# Shaping a nanobody against hemerythrin

A tryptophan stands out on the helical surface of hemerythrin from Heliobacteriaceae, offering a broad aromatic face to a binder. The site around it includes two tyrosines and a mix of acidic, basic and neutral polar side chains.

Target sequence: MFKWDEKYKIGIWQIDEQHQELFRIAGQAYNLLNETREDKFDDIIEVIKELQRYTVYHFNTEEGFMTEHNYDGFRVQKQQHGEFVNKIYSIEAEQINEDQEDFILGLLCYVSEWLINHILEEDMKMVKLKRLRA

Starting nanobody (VHH): QVQLVESGGGLVQAGGSLRLSCAASGFTFDIEYTHWYRQAPGKEREWVAAIRTRGGSTHYADSVKGRFTISRDNAKNTVYLQMNSLKPEDTAVYYCNVDAMTRDSRLKFYWGQGTQVTVSA

The two are predicted to dock like this:
């Protein structure tokens, strides 16, 4: 089960709140697995659209913070952000309709693992460097 | 057309109160946060407070915690900053700014005219 954990907080309130929202959006996909309906296509599309929209917004917030503070890791983070965005914007209807429940599980796994690794490895570096410079 | 209009500034003696307003209009997309900033003469602009539209969480700079309260009236699409126990150090032009879910990051640089707050000793 992919849930928010307090250990993912990095200490920047706006980014922490946005990270929690991304987990909530991913959780909507998990809720679709528990529904007994045969065709979930439209609901899957809505989760993807919400994820796409909120991810771009969230990455713009992080990148704005990095540029305001002249963070040395900005280029690496921007590349990682671009790769994730490209992945979720490349989803095609045929991928979803082949096996909707398998698609939901794959999406949940990919998004959750990507977010957790990105937060713990890259976003934490940003906060540690800022604290050393204060 | 997106507009942010600050109002409610004025002259007040130390220990007094003022309530600032930030009225937003022309937005066709979701505002996630509204911020207050201030800039005193000869100083850099500093962040003061923020409120999240969804869920209503509030955040404050250490220098104003316990004295300032940010709130939102959704019916009027207006954010307020209640400033109590004002100090001469709070003298500044106060600006509001919005974070919105948009492809255009230029909205983070949108500043109104501001509203002057002057606190006399």
């Amino acid at each position: 089960m992919f849930k928010w954990d307090e250990k993912y907080k990095i200490g920047i309130w706006q980014i922490d709140e946005q990270h929690q929202e991304l987990f909530r959006i991913a959780g909507q996909a998990y809720n679709l697995l528990n529904e007994t309906r045969e065709d979930k296509f439209d609901d899957i599309i809505e989760v993807i659209k919400e994820l796409q929209r909120y991810t771009v917004y969230h990455f713009n917030t992080e990148e704005g913070f990095m540029t305001e503070h002249n963070y040395d890791g900005f280029r690496v983070q921007k590349q990682q952000h671009g790769e994730f965005v490209n992945k979720i914007y490349s989803i095609e209807a045929e991928q979803i309709n082949e096996d909707q429940e398998d698609f939901i599980l794959g999406l949940l796994c990919y998004v959750s693992e990507w977010l957790i690794n990105h937060i713990l490895e890259e976003d934490m570096k940003m906060v540690k460097l800022k604290r050393l410079r204060a | 057309q997106v507009q942010l209009v600050e109002s409610g500034g004025g002259l007040v003696q130390a220990g007094g109160s003022l309530r600032l307003s930030c009225a937003a209009s022309g937005f066709t997309f979701d505002i996630e946060y509204t911020h207050w900033y201030r800039q005193a003469p000869g100083k850099e602009r500093e962040w003061v407070a923020a409120i999240r539209t969804r869920g209503g969480s509030t955040h404050y700079a250490d220098s104003v915690k316990g004295r300032f309260t940010i709130s939102r009236d959704n019916a009027k699409n207006t954010v307020y900053l209640q400033m109590n126990s004002l100090k001469p150090e709070d003298t500044a032009v106060y600006y509001c700014n919005v974070d919105a879910m948009t492809r255009d990051s230029r909205l983070k640089f949108y500043w109104g005219q501001g509203t002057q707050v002057t606190v006399s000793a």

The structures and binding effects described here may be plausible, but all are computed and none is measured. Residues are numbered sequentially along each chain, not by an antibody scheme.

At the start, the binder's Tyr33, His35, Trp47, Ala50 and His59 surround target Trp13. Binder Tyr33, Ser57 and His59 hydrogen-bond to target Glu17, while binder Glu32 and Met101 lie against target Tyr54 and Tyr57. Each candidate makes replacements in the binding loops (CDR1, CDR2 and CDR3) of the current lead, the best design so far, and is compared with it.

## 1. Ser105→Gly and Leu107→Ile

Neither of these CDR3 residues has a steady contact with the target. Replacing both is predicted to improve binding greatly, and this candidate becomes the current lead.

Gly105 forms a backbone-to-backbone hydrogen bond with target Tyr57, and Ile107 rests against target Tyr57 and Asn60. Binder Met101 gains a backbone hydrogen bond to target Arg53, while binder Glu32 loses its bond to target Tyr54. Glycine may let the loop approach the helix while isoleucine supplies packing, but their contributions cannot be separated.

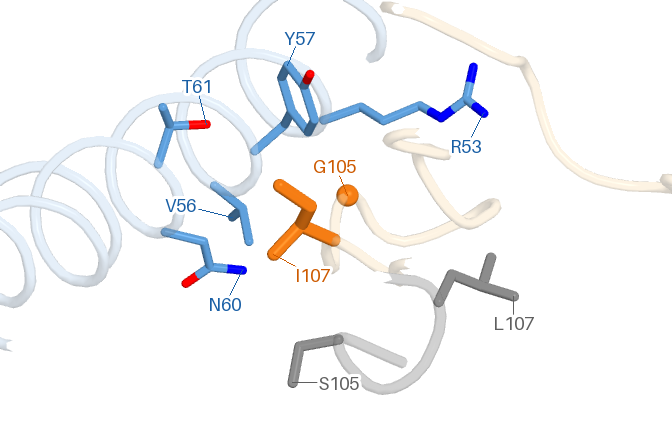
Ser105→Gly and Leu107→Ile, with the old binder laid onto the new pose, old side chains in gray, new in orange, and target Arg53, Val56, Tyr57, Asn60 and Thr61 in blue. These views use one predicted model apiece and draw its polar contacts as dashes; the description keeps to bonds found in a majority of the models.

## 2. Arg52→Gln, Arg54→Leu, Arg106→Lys and Ile107→Val

Both CDR2 arginines, 52 and 54, form salt bridges with target Glu21. In CDR3, Arg106 grazes target Val56 and Asn60, and Ile107 contacts target Tyr57 and Asn60.

Predicted binding is sharply reduced, and no reliable pose emerges. Removing both positive partners of Glu21 is a likely cause, though the CDR3 replacements may contribute.

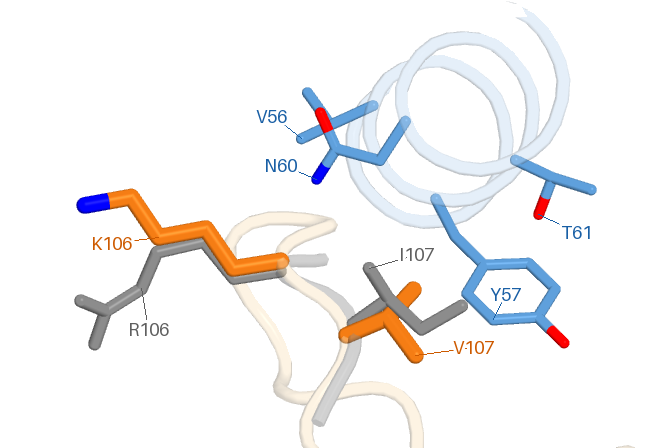
Ile107→Val and Arg106→Lys, laid onto the earlier pose beside target Val56, Tyr57, Asn60 and Thr61.

## 3. Arg52→Gln

Binder Arg52 lies against target Glu17 as well as pairing with target Glu21. Replacing it alone is computed to be strongly unfavorable, again leaving the pose uncertain.

Glutamine can hydrogen-bond, but it is shorter and uncharged. This acidic patch probably needs arginine's reach, its charge, or both.

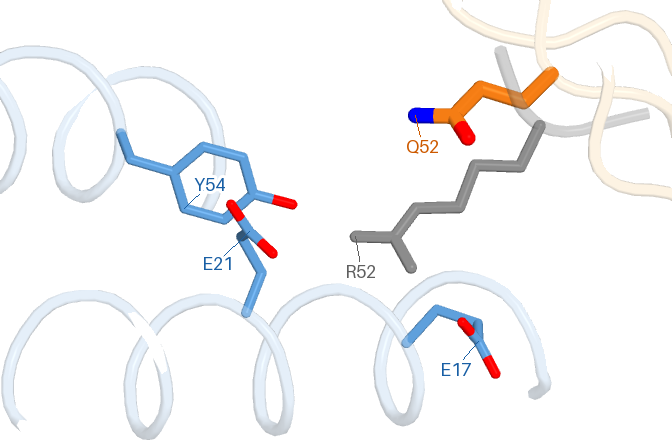
Arg52→Gln near target Glu17, Glu21 and Tyr54.

## 4. His35→Leu, Arg54→Trp, Thr102→Glu and Gly105→Ile

His35 in CDR1 touches target Trp13, and Arg54 pairs with target Glu21 while sitting near the like charge of target Arg24. Thr102 and Gly105 make backbone hydrogen bonds to target Arg53 and Tyr57, respectively. The combination is predicted to impair binding.

Trp54 settles against target Glu21 and Tyr54, and binder Glu32 gains hydrogen bonds. However, the other replaced positions lose steady contact, binder Ile107 loses its packing, and binder Met101 loses its backbone bond. A loosened CDR3 may outweigh the gains.

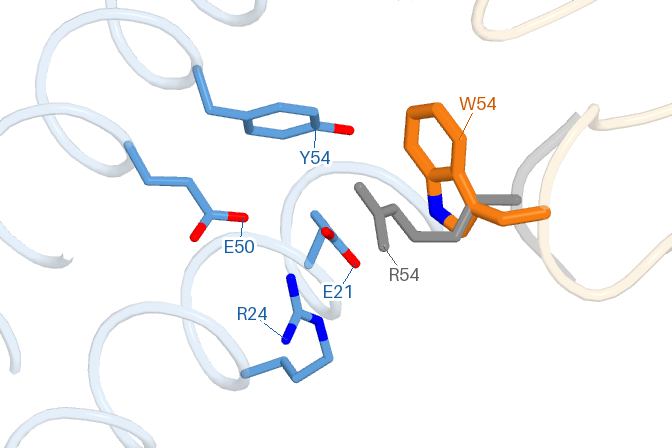
Arg54→Trp among target Glu21, Arg24, Glu50 and Tyr54.

## 5. Ala100→Pro and Arg103→Leu

In CDR3, Ala100 brushes target Tyr57 and Arg103 brushes target Arg53. With both replaced, predicted binding is reduced.

Pro100 has no steady contact, Leu103 still skims Arg53, and binder Glu32 gains contacts with target Gln18 and Tyr54. These contacts do not explain the decline, though proline might restrict the loop's shape.

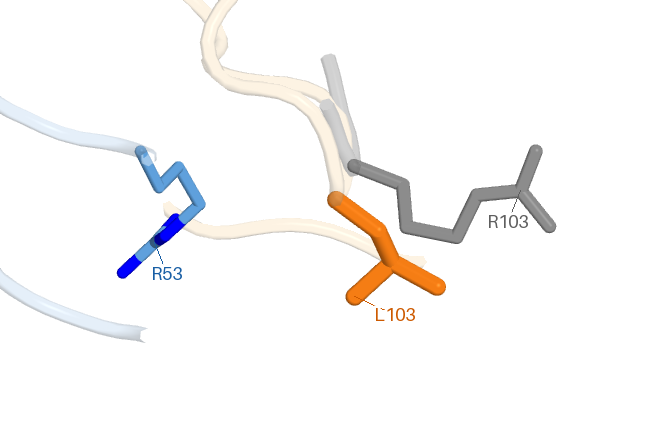
Arg103→Leu beside target Arg53.

## 6. Glu32→Val

Glu32 in CDR1 lies against target Tyr57. Valine here is predicted to impair binding severely.

Val32 still meets that tyrosine, and binder His59 gains packing against target Glu17, so the contacts offer no clear explanation. A short, branched, nonpolar side chain may suit this spot less well than a longer polar one.

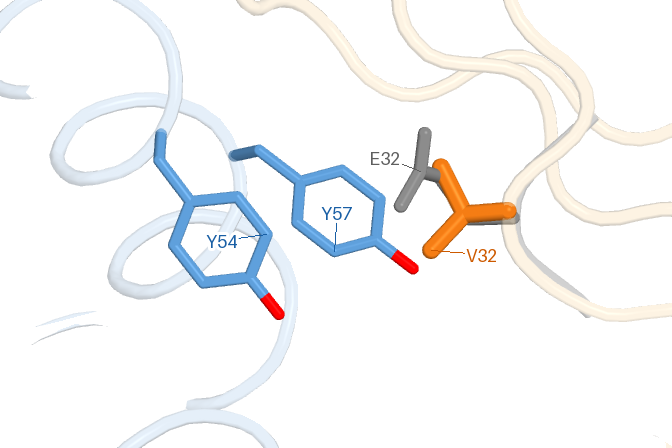
Glu32→Val beside target Tyr54 and Tyr57.

## 7. Asp99→Glu

Asp99 in CDR3 hydrogen-bonds to target Gln14. Lengthening it by one methylene group is computed to be highly favorable, and Glu99 joins the current lead.

Glu99 keeps the Gln14 bond and adds one to target Tyr57, while binder Gly105 gains a backbone hydrogen bond to target Asn60. The charge is the same, so the benefit probably comes from reach: the longer side chain can link both target residues.

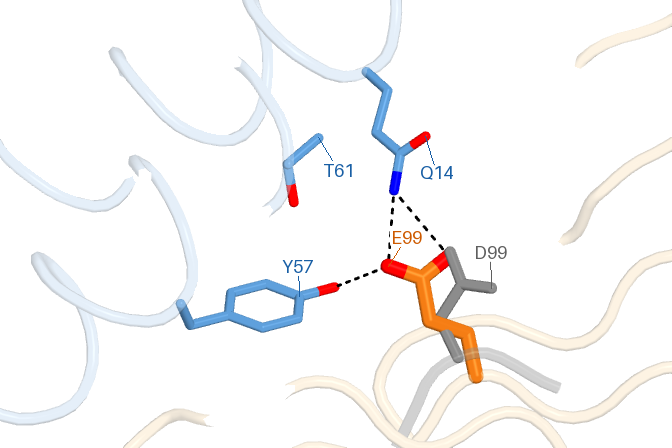
Asp99→Glu with target Gln14, Tyr57 and Thr61.

## 8. Tyr33→Trp, Arg103→Lys, Gly105→Phe and Ile107→Leu

Tyr33 in CDR1 presses against target Trp13 and Gln14 and hydrogen-bonds to target Glu17. Arg103 makes a backbone bond to target Arg53, while Gly105 and Ile107 both engage target Tyr57 and Asn60.

Predicted binding is greatly reduced, with no dependable pose to inspect. Larger rings at positions 33 and 105 could crowd the interface, but no single replacement can be blamed.

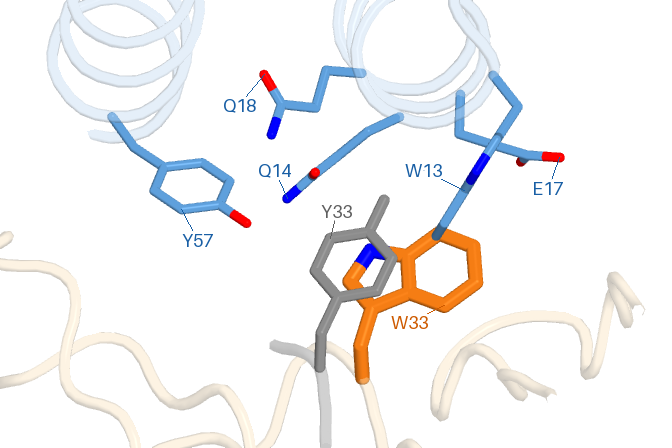
Tyr33→Trp among target Trp13, Gln14, Glu17, Gln18 and Tyr57.

## 9. Phe29→Asp

Phe29 in CDR1 makes no lasting contact with the target. Predicted binding is essentially unchanged with aspartate, and the current lead keeps phenylalanine.

Asp29 also stays clear of the target, which probably explains why so large a chemical change matters so little.

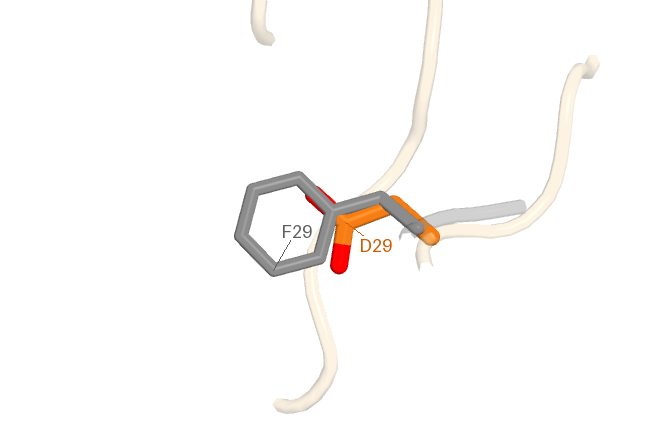
Phe29→Asp, with no target residue close enough to draw.

## 10. Glu32→Gln, Thr102→Ala, Arg103→Leu and Phe109→His

Glu32 contacts target Tyr57, Thr102 and Arg103 make backbone hydrogen bonds to target Arg53, and Phe109 in CDR3 has no steady target partner. Together these replacements are predicted to improve binding, and all four enter the current lead.

Gln32 stays against Tyr57, Ala102 and Leu103 only graze Arg53, and His109 remains out of steady contact. The contacts do not account for the gain. Removing a positive charge near Arg53 might help, but Arg103→Leu also appears in the unfavorable fifth candidate.

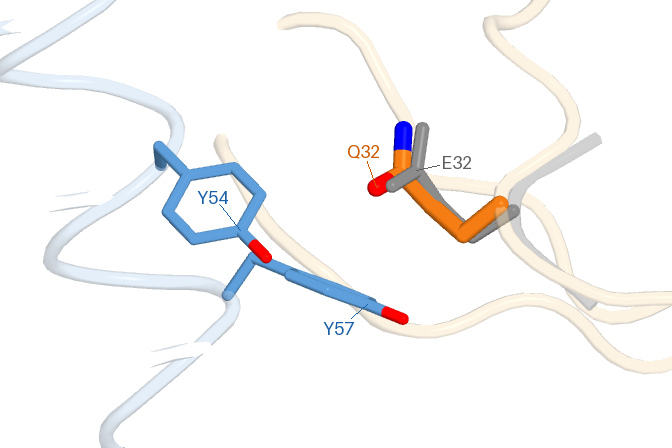
Glu32→Gln beside target Tyr54 and Tyr57.

## 11. Ser57→Thr

Binder Ser57 in CDR2 hydrogen-bonds to target Glu17. Threonine leaves predicted binding about the same and is not carried forward.

Thr57 rests against Glu17 instead of bonding to it, perhaps a roughly even trade.

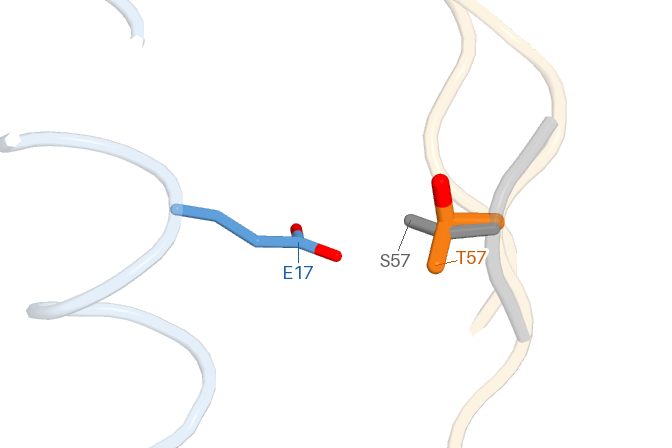
Ser57→Thr next to target Glu17.

## 12. Arg106→Ser

Binder Arg106 makes only glancing contact with target Asn60. Serine is computed to be about neutral, so arginine stays.

Ser106 touches Asn60 just as lightly, suggesting that neither length nor charge matters much here.

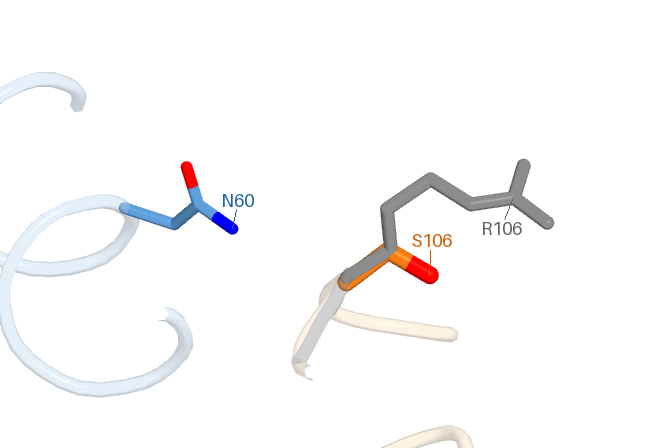
Arg106→Ser next to target Asn60.

## 13. Glu99→Val

Binder Glu99 hydrogen-bonds to target Gln14 and Tyr57. With valine, predicted binding is reduced.

Val99 loses both bonds and only brushes Tyr57. Elsewhere, binder His35 gains packing against target Trp13, and binder His59 loses its packing against target Glu17. Taken with the aspartate comparison, this suggests that position 99 needs both reach and a hydrogen-bonding tip.

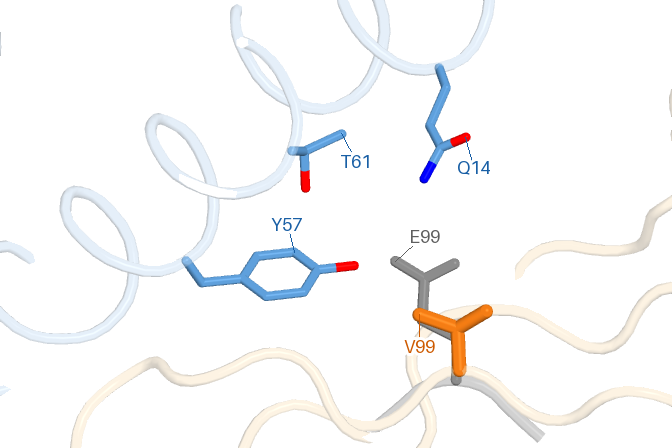
Glu99→Val with target Gln14, Tyr57 and Thr61.

## 14. Arg52→Pro, Leu103→Met, Asp104→Phe and Ile107→Arg

Arg52 engages target Glu17 and Glu21. In CDR3, Leu103 and Asp104 skim target Arg53 and Val56, respectively, and Ile107 lies across target Tyr57, Asn60 and Thr61. This candidate is computed to be very unfavorable.

Arg107 keeps isoleucine's partners, while Met103 and Phe104 make little or no contact. Pro52 has no steady partner, and the binder also loses the Arg54 salt bridge, the Ser57 hydrogen bond and the Gly105 bond to Asn60. Disruption of CDR2 at the acidic patch is a plausible cause.

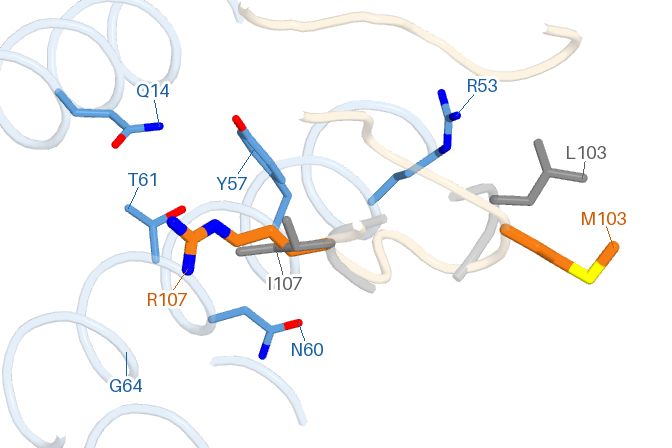
Ile107→Arg and Leu103→Met with target Gln14, Arg53, Tyr57, Asn60, Thr61 and Gly64.

## 15. Tyr33→Phe and Gly105→Val

Tyr33 hydrogen-bonds to target Glu17 while touching target Trp13 and Gln14, and Gly105 bonds through its backbone to target Tyr57 and Asn60. Replacing the pair is predicted to impair binding greatly.

Phe33 keeps the ring packing but, lacking a hydroxyl, only rests against Glu17. Val105 meets target Arg53 and Val56 and keeps the Asn60 bond, but loses the one to Tyr57. Either lost hydrogen bond could matter, and added packing apparently does not compensate.

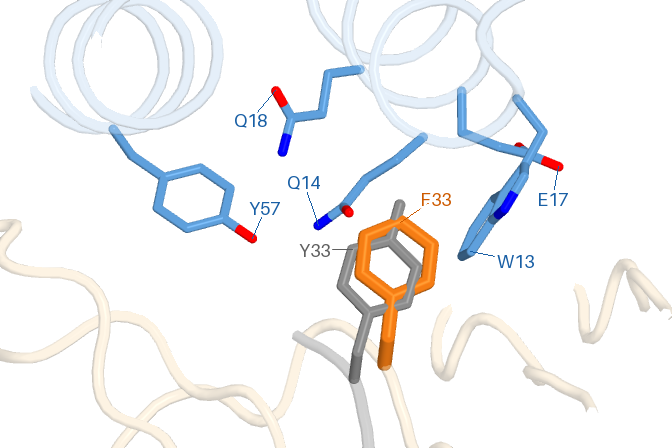
Tyr33→Phe among target Trp13, Gln14, Glu17, Gln18 and Tyr57.

## 16. Arg52→Asn, His59→Met, Leu103→Asp and Gly105→Glu

In CDR2, Arg52 pairs with target Glu21, and His59 touches target Trp13 and bonds to target Glu17. Leu103 grazes target Arg53, and Gly105 bonds to target Tyr57 and Asn60.

Predicted binding is sharply reduced, and the binder cannot be placed with confidence. The result fits the earlier losses on replacing Arg52 or Gly105, without isolating either.

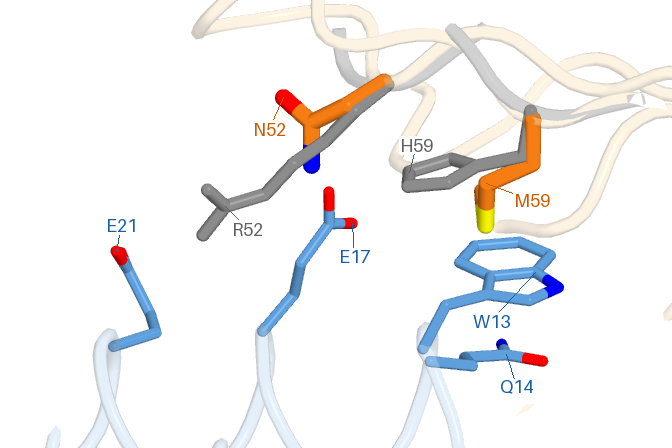
His59→Met and Arg52→Asn, laid onto the earlier pose beside target Trp13, Gln14, Glu17 and Glu21.

## What this target wants

The best design is candidate 10, whose predicted binding is greatly improved over the start and whose interface is modelled with confidence. It carries Glu32→Gln, Asp99→Glu, Thr102→Ala, Arg103→Leu, Ser105→Gly, Leu107→Ile and Phe109→His.

Final sequence: QVQLVESGGGLVQAGGSLRLSCAASGFTFDIQYTHWYRQAPGKEREWVAAIRTRGGSTHYADSVKGRFTISRDNAKNTVYLQMNSLKPEDTAVYYCNVEAMALDGRIKHYWGQGTQVTVSA

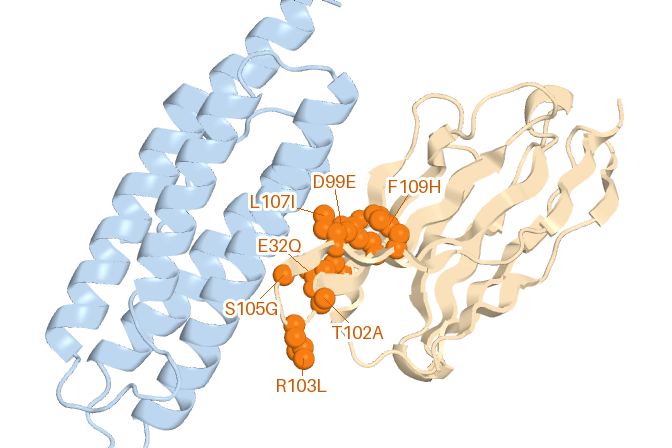
The final complex, with the target in pale blue, the binder in pale orange and side chains that differ from the start as orange spheres.

Around target Trp13, the predictions favor a largely aromatic pocket made of binder Tyr33, Trp47, Ala50 and His59. Target Glu17 takes hydrogen bonds from binder Tyr33, Ser57 and His59, and target Glu21 pairs with binder Arg52 and Arg54. The case for a long, positive side chain is clearest at position 52.

Around target Tyr57, they favor binder Glu99, long enough to bond to both that tyrosine and target Gln14, along with Gly105 for backbone hydrogen bonds and Met101 and Ile107 for nonpolar packing. Binder position 32 appears to suit a long polar side chain, and binder Asp30 supplies a negative partner for target Arg53.

Binder positions 29, 57 and 106 tolerate the single replacements tried. The predictions argue against removing Arg52 or placing valine at 32 or 99. They also discourage replacing Tyr33 or adding a side chain at 105, though that evidence comes only from combined replacements.